Designing a minibinder against a Streptomyces RICIN domain-containing protein

The target was a RICIN domain-containing protein from an unclassified Streptomyces, and the sequence used may represent one domain of it.

Target sequence: MSSASPGASGAPVEGRLHNLATGECLAVDSRATVGAAIRLAACSSAGSEQWSYEFDGLLRSGADPSLCLAADPRTRNVRLSLCVASTGEVTYVLTSHGELLLRRRQDLALAPESGGKLSEVVVADRDASGGQRWALVVADADAAPKSHT

Starting binder sequence: NINVEGLPAGGDAYYTLLKRNLAEVARGPDPELRRRYEERLIAAFRRAMADPDYSLGALAEQFDRIFEEFRAAQ

The predicted pose of the binder on its target:
């Protein structure tokens, strides 16, 4: 028996991360490469909007599973990067109220950057606002919607 | 503060984790052990839902410990 059921909780949870203030989804802005920008976008089925939350805390991109969401707590910038902690924070805590906190800096939460022409995503001082709350929406195979026109 | 009707803030992932663990316990042959361990999973889930600083990873770790005990008791 080569595949075991996870200890019920070993499998990652996959889906889209909906921002509860904007109604938009976390997305890789362009081709998934190291250094790719992260933005909010209209929610869709695009691979650039798919994420896998792993229980070691990684947020792995569905667009390129070798890459993860990475934050620099000094600059507050967020980008796609390798899934290793050599130069940045790549692990997150998802709270029961939908906050995505840097595991090693839980005073910092994933949030849209307010203002400006671009819907950029940063890590910001934790303030419990709607902008710092995300719903990881898991697609159910039975409930997967099929658009009808 | 949060006013997006119908979207569970973090809770969809939490319910998925609970359902996975309940399904595994339901496979056990002993109905008294199933009931006891189901109650422990649900209690842990309720604590996680009541605490805004609780994490999905912490719940997963607690569920794994509960399931290992369940497996050992079979």
């Amino acid at each position: 028996m080569s595949s075991a059921s996870p200890g019920a909780s070993g499998a990652p949870v996959e889906g889209r991360l909906h921002n509860l203030a904007t109604g938009e989804c976390l997305a890789v802005d362009s081709r998934a490469t190291v250094g790719a920008a992260i933005r909010l976008a209209a929610c869709s089925s695009a691979g650039s909007e798919q994420w896998s939350y792993e229980f070691d805390g990684l947020l792995r991109s569905g667009a390129d599973p070798s890459l993860c969401l990475a934050a620099d707590p000094r600059t507050r910038n967020v980008r796609l990067s390798l899934c290793v902690a050599s130069t940045g924070e790549v692990t997150y805590v998802l709270t029961s109220h939908g906050e995505l906190l840097l595991r090693r800096r839980q005073d910092l939460a994933l949030a849209p950057e307010s203002g400006g022409k671009l819907s950029e995503v940063v890590v910001a001082d934790r303030d419990a606002s709607g902008g710092q709350r995300w719903a990881l929406v898991v697609a159910d195979a039975d409930a997967a919607p099929k658009s009808h026109t | 503060n949060i006013n997006v009707e119908g979207l569970p803030a973090g809770g969809d992932a939490y319910y998925t984790l609970l359902k996975r663990n309940l399904a595994e316990v339901a496979r056990g042959p002993d109905p008294e052990l199933r009931r006891r361990y189901e109650e422990r999973l649900i209690a842990a889930f309720r604590r996680a839902m009541a605490d805004p600083d609780y994490s999905l990873g912490a719940l997963a770790e607690q569920f794994d410990r509960i399931f290992e005990e369940f497996r050992a008791a079979q």

Every structure and every effect on binding described here was computed from a prediction of the complex, and none was measured.

The binder with Y14F was predicted to bind the target less avidly than the starting design. The substitution removed the hydroxyl from an aromatic ring in the binder's first helix. Neither version had a reliable placement on the target, so no contact could account for the difference. The starting sequence remained the working design.

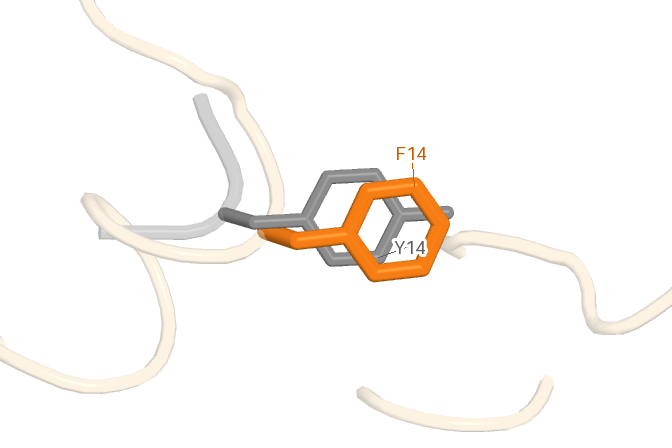
Binder substitution Y14F, with the old binder laid onto the new pose, the old side chain gray and the new one orange, and no target residue (blue in these close-ups) near enough to be drawn. Throughout, dashed lines are the polar contacts of just the one model drawn; the text goes by what most predictions agree on, which may be fewer bonds.

A13Y, when placed in the working design, shifted predicted binding unfavorably. It put a large aromatic side chain in place of a methyl group in the first helix. The binder's position on the target was still uncertain, which left the result without a structural explanation, and A13 was retained.

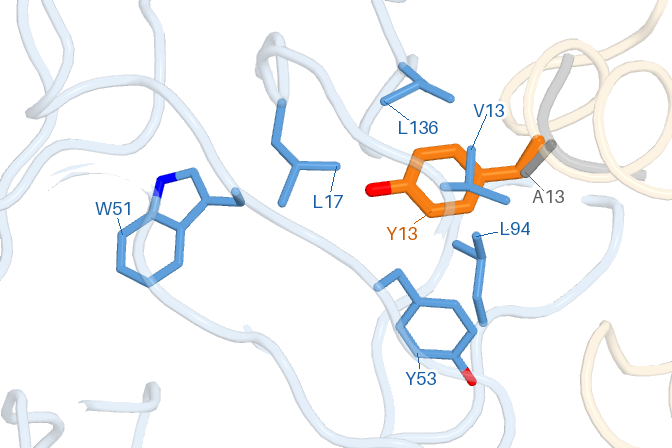
Binder substitution A13Y, with target residues V13, L17, W51, Y53, L94 and L136.

Predicted affinity after L56I was reduced. This substitution in the third helix preserved size and hydrophobicity but moved the side chain's branch point next to the backbone. With no dependable pose before or after, it revealed little about what the position needed. L56 stayed.

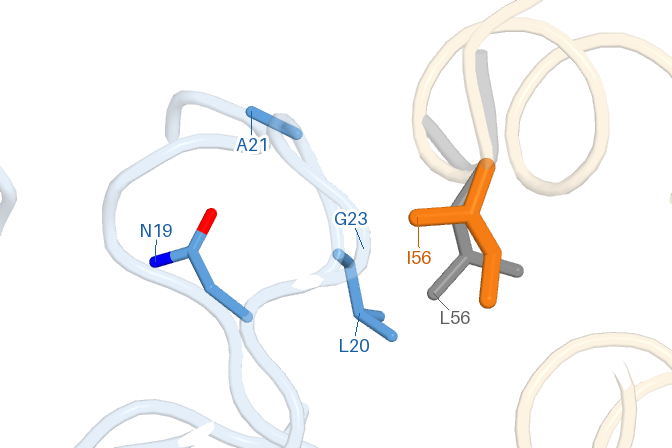
Binder substitution L56I, with the old binder laid onto the new pose, near target residues N19, L20, A21 and G23.

E61R was a large gain for predicted binding. Reversing this charge in the third helix gave the binder a well-defined pose. The new arginine lay close to target R103, however, and like charges repel, so its own contact did not explain the gain. The pose depended on contacts elsewhere: binder L56, for example, sat against target Y53, F55 and L94, while binder P8, G10 and Y14 gathered around target S96. This mutant became the working design.

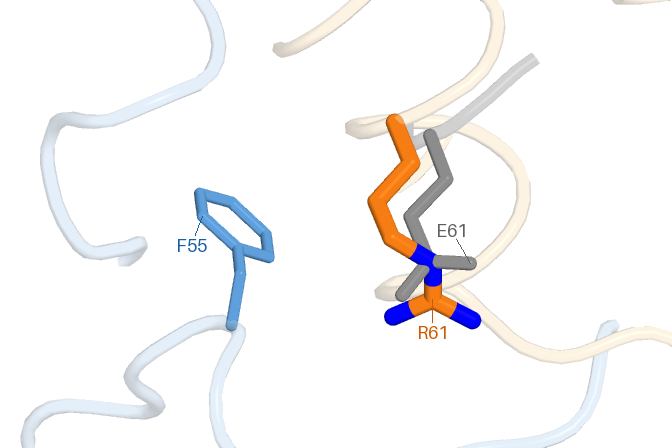
Binder substitution E61R, with target residue F55.

With A9P, the modelled complex seemed much more loosely bound. A9, in the loop before the binder's first helix, had rested against target L20, and the proline mutant had no reliable pose. Proline restricts the backbone and removes its amide hydrogen. Coming directly after P8, it may have kept the loop from taking the shape that fitted the target. The substitution was discarded.

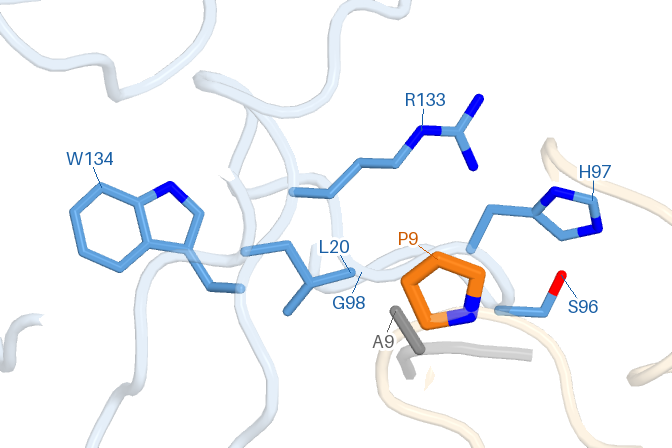
Binder substitution A9P, laid onto the earlier design's pose, with target residues L20, S96, H97, G98, R133 and W134.

With P8N+L56F, the predicted hold of the binder on the target loosened sharply. Binder P8 had lain against target S96 and H97. Binder L56 had touched target Y53, F55 and L94 and formed a backbone-to-backbone hydrogen bond with L94. The mutant no longer settled into a clear position. Asparagine could have made the loop too flexible, or phenylalanine could have fitted the leucine's site poorly, but the two effects could not be separated. Neither substitution was kept.

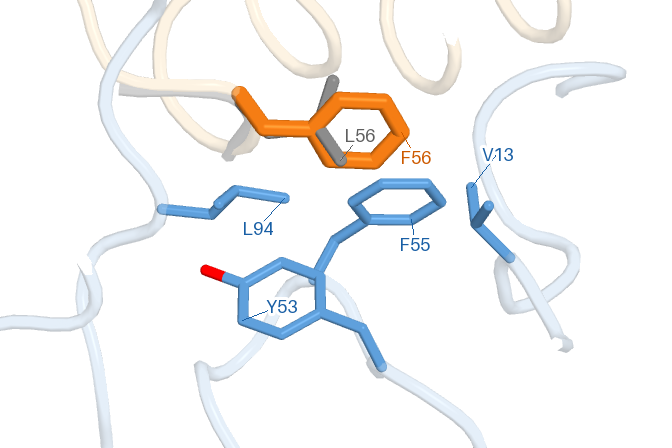
Binder substitution L56F, laid onto the earlier design's pose, with target residues V13, Y53, F55 and L94.

The binder with L56G was expected to bind far less avidly than the working design. Once again the pose became uncertain, this time from a change at position 56 alone. Glycine could in principle still make the backbone hydrogen bond to target L94, but it offered no side chain to Y53, F55 and L94, and it also tends to destabilize helices. The leucine side chain therefore appeared to be an anchor, and it was retained.

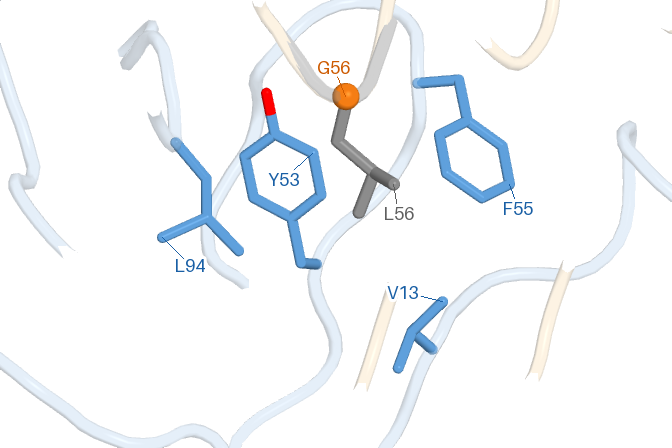
Binder substitution L56G, laid onto the earlier design's pose, with target residues V13, Y53, F55 and L94.

L56E shifted predicted binding very unfavorably. Glutamate is comparable to leucine in size and suits a helix, yet it too left the binder without a defined placement. Burying a carboxylate among target Y53, F55 and L94 would strip away its water without supplying a countercharge. Together with the glycine result, this suggested that the site required nonpolar bulk. The working design was unchanged.

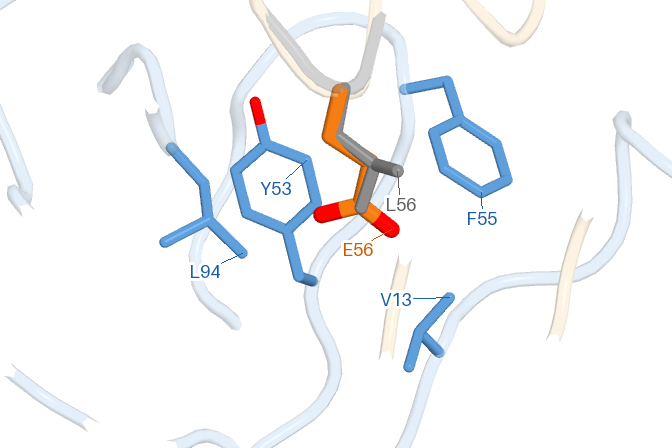
Binder substitution L56E, laid onto the earlier design's pose, with target residues V13, Y53, F55 and L94.

Predicted affinity after Y54A was improved. In the loop before the binder's third helix, the tyrosine had only grazed target L94, T95 and S96, and alanine did the same. Farther along, binder D64 gained a hydrogen bond to target S9. The ring had apparently contributed little, and removing it may have let the binder settle more comfortably, although the local contacts did not show how. Y54A joined E61R in the working design.

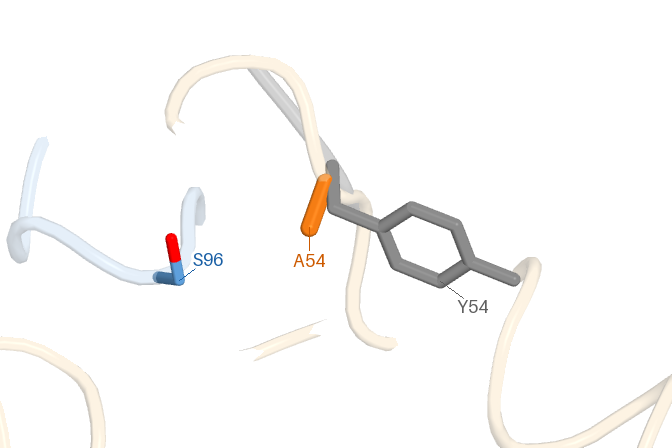
Binder substitution Y54A, with target residue S96.

R20Y+G57Y was a large loss for predicted binding. R20, in the binder's first helix, had hydrogen-bonded to the backbone of target A11 and P12, while binder G57, in the third helix, had only brushed target F55. The mutant had no trustworthy pose. Tyrosine could hardly reproduce arginine's flexible reach and multiple hydrogen-bond donors, and a ring at position 57 may have crowded the interface. Either could have been responsible, and both were dropped.

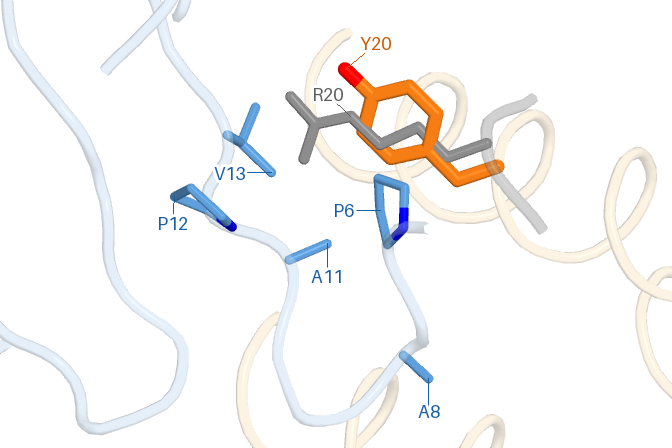
Binder substitution R20Y, with target residues P6, A8, A11, P12 and V13.

With A48T, the modelled complex seemed much more loosely bound. The backbone of A48, in the binder's second helix, had hydrogen-bonded to target S96, whereas threonine made no consistent target contact. Binder M49 now touched S96, but binder D51 lost its backbone hydrogen bond to that residue, binder D53 lost its salt bridge with target R126, and binder L56 no longer packed against target L94. The branched threonine, less suited to a helix than alanine, may have displaced the whole following loop. A48 was retained.

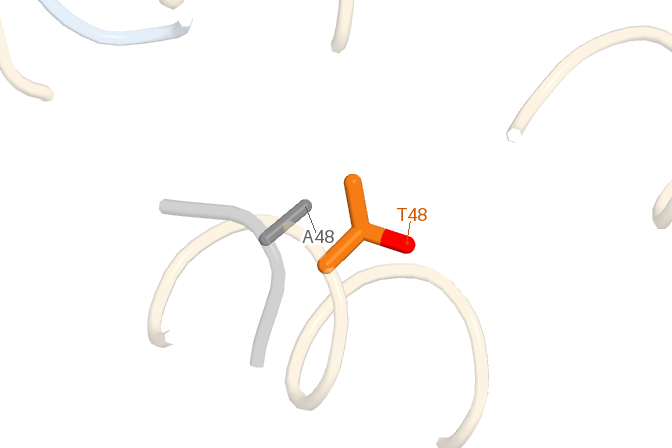
Binder substitution A48T, with no target residue near enough to be drawn.

With G10Q, the predicted hold on the target loosened greatly. G10, at the start of the binder's first helix, had formed a backbone-to-backbone hydrogen bond with target S96. Glutamine instead hydrogen-bonded to the backbone of target S96 and G98 and lay against S96 and H97, and binder S55 picked up a contact with target V93. However, binder P8 came away from S96 and H97, and the salt bridge from binder D53 to target R126 disappeared. Glycine probably allowed a close backbone approach that the new side-chain contacts could not replace, so it stayed.

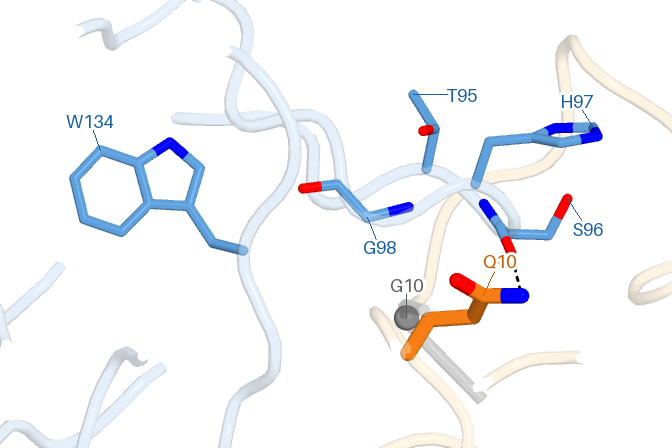
Binder substitution G10Q, with target residues T95, S96, H97, G98 and W134.

The binder with Y14H+A54Y was predicted to bind far less avidly than the working design. Binder Y14 had rested on target T95 and S96 and hydrogen-bonded to the backbone of L94 and S96, while binder A54 had made only glancing contact there. The mutant's placement was unreliable. A54Y undid an earlier gain, but tyrosine at 54 had previously been compatible with a defined pose. That cast suspicion on the smaller, more polar histidine, though it was not tested alone. The pair was discarded.

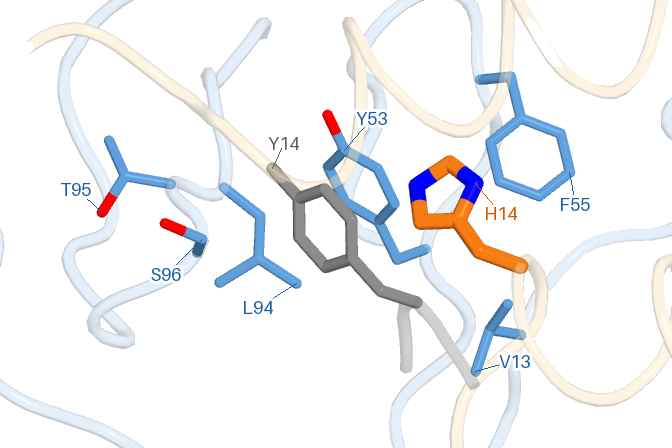
Binder substitution Y14H, laid onto the earlier design's pose, with target residues V13, Y53, F55, L94, T95 and S96.

Y14F, when placed in the current working design, shifted predicted binding favorably. Phenylalanine gave up the hydrogen bonds to the target backbone but kept the ring against T95 and S96. Binder A54 gained a backbone-to-backbone hydrogen bond with target S96 as binder A48 lost its bond to that residue, and binder E24 came against target A8. The ring thus seemed to matter more than the hydroxyl. The same substitution had been unfavorable in the starting design, which lacked a defined pose, so its value depended on the rest of the binder. This time it was carried forward.

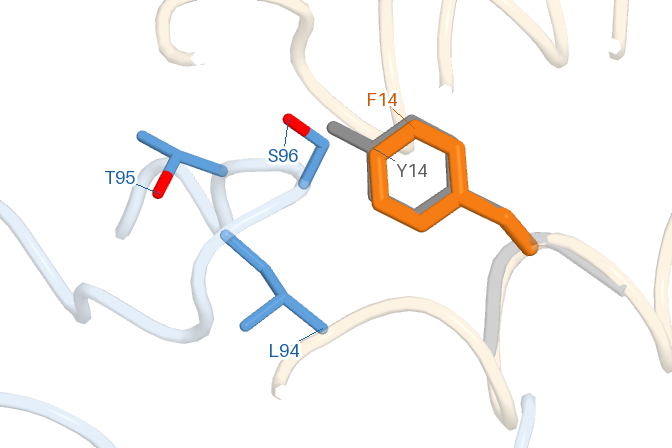
Binder substitution Y14F, with target residues L94, T95 and S96.

Predicted affinity after A60F+F67K was improved. Both positions lay in the binder's third helix. A60 had touched target F55, and the larger phenylalanine reached target G10 as well. F67 had made no lasting target contact, whereas lysine hydrogen-bonded to target S9. The first helix also adjusted: binder L17 moved from target S9 to F55, binder R20 came against S9, and binder E24 left target A8 and replaced binder N21 as a hydrogen-bond partner of S9. Fuller packing around F55 and a new polar partner for S9 were both plausible benefits, so neither substitution could take the credit alone. Both entered the working design.

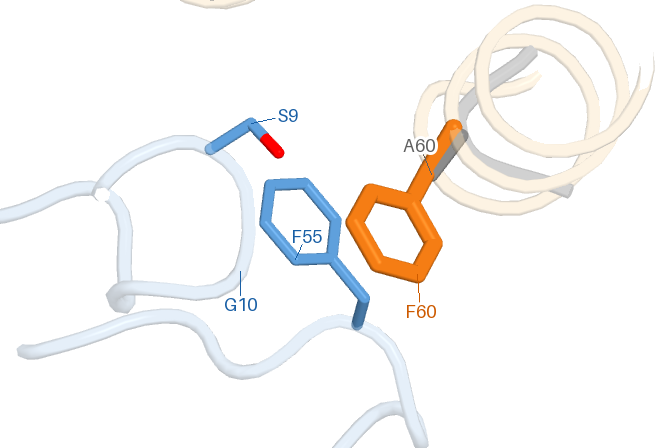
Binder substitution A60F, with target residues S9, G10 and F55.

F14L was a large loss for predicted binding. Leucine still touched target S96 but lost the phenylalanine's contact with T95. Binder P8 also slipped off S96, and the return of binder A48's backbone hydrogen bond to S96 did not compensate. Hydrophobicity alone was apparently insufficient here, and a broad, flat ring seemed to cover this stretch of the target better. F14 was retained.

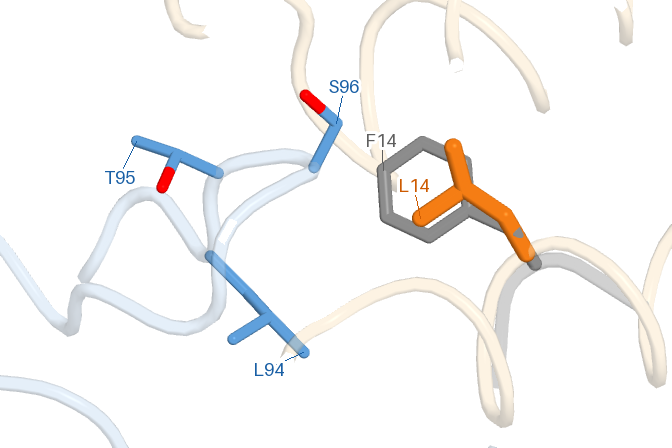
Binder substitution F14L, with target residues L94, T95 and S96.

With T16S, the modelled complex seemed about as tightly bound as before. Serine, like threonine, rested against target V138 from the binder's first helix, although binder R20 lost its packing against target A11. The threonine's methyl group appeared dispensable. With no clear advantage to the substitution, the working design kept T16.

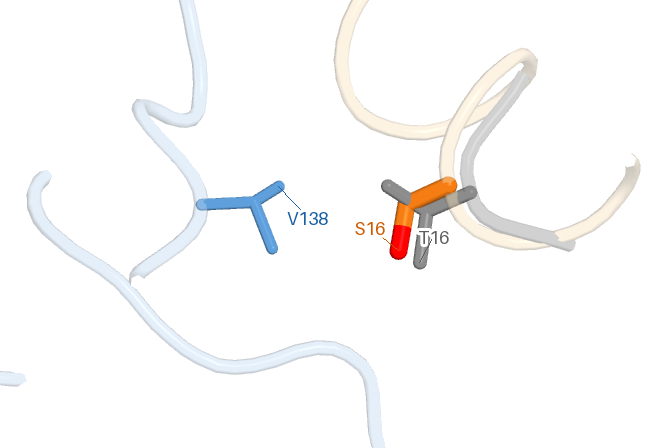
Binder substitution T16S, with target residue V138.

With G57F+F60V, the predicted hold on the target loosened sharply. Where binder G57 had only skimmed target F55, phenylalanine lay against target F55, D56, G57 and R103. Valine at 60, however, lost the contacts with target G10 and F55 and scarcely reached S9. Binder L17 regained contact with S9 and binder A48 regained its bond to target S96, but binder E24 lost its hydrogen bond to S9 and binder D53 came near the like-charged target E99. The ring at 57 may have propped the helix away, or the loss of the ring at 60 may have been decisive. Both mutants with an aromatic residue at 57 fared poorly, but each carried a second substitution. This pair was not kept.

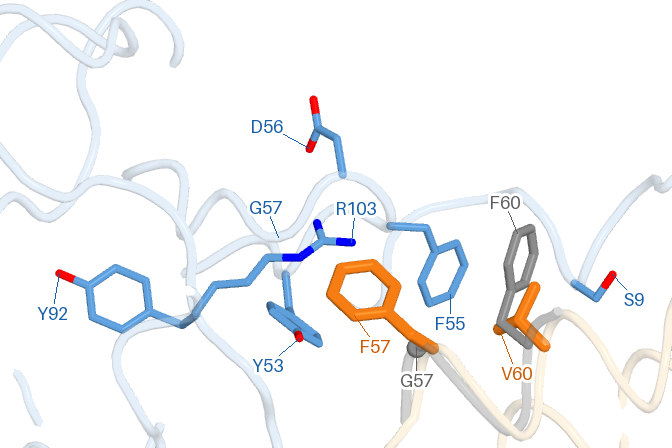
Binder substitutions G57F+F60V, with target residues S9, Y53, F55, D56, G57, Y92 and R103.

The best design overall carried Y14F+Y54A+A60F+E61R+F67K. It had a well-defined modelled interface and was predicted to bind far better than the starting design.

Final binder sequence: NINVEGLPAGGDAFYTLLKRNLAEVARGPDPELRRRYEERLIAAFRRAMADPDASLGALFRQFDRIKEEFRAAQ

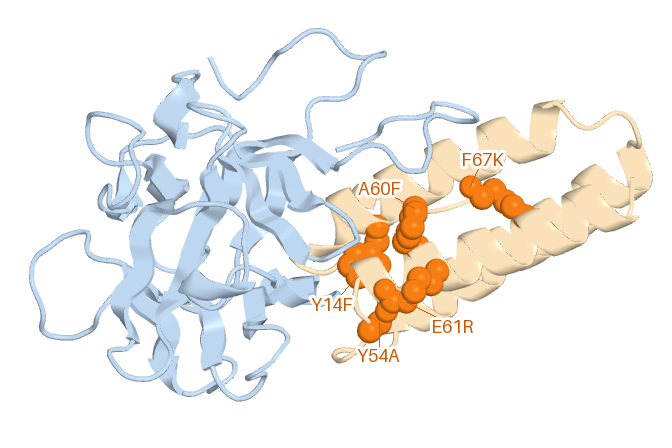
The whole final complex, with the target pale blue, the binder pale orange and the side chains that differ from the start shown as orange spheres.

The predictions favored a binder that covered the target's hydrophobic patch at Y53, F55 and L94 and fitted closely around T95, S96 and H97. At the patch they favored leucine at binder position 56, with L17 and F60 adding cover over F55. Around S96 they favored phenylalanine at 14, glycine at 10 and alanines at 48 and 54, which appeared to let the backbone at 10, 51 and 54 hydrogen-bond to the target. The binder's P8 and A9 supplied a loop that fitted against target S96, H97 and L20.

Polar contacts completed the preferred interface: binder D53 paired with target R126, binder R20 bonded to the backbone of target A11 and P12, and binder E24 and K67 bonded to target S9. Arginine was strongly favored over glutamate at binder position 61 for reasons the contacts did not reveal, while position 16 accepted either threonine or serine. The predictions argued against glycine or a negative charge at 56, proline at 9, glutamine at 10, leucine at 14, threonine at 48 and tyrosine at 54. Less certainly, since these came only in pairs, they also argued against replacing P8 or R20, shrinking F60, or placing a large ring at 57.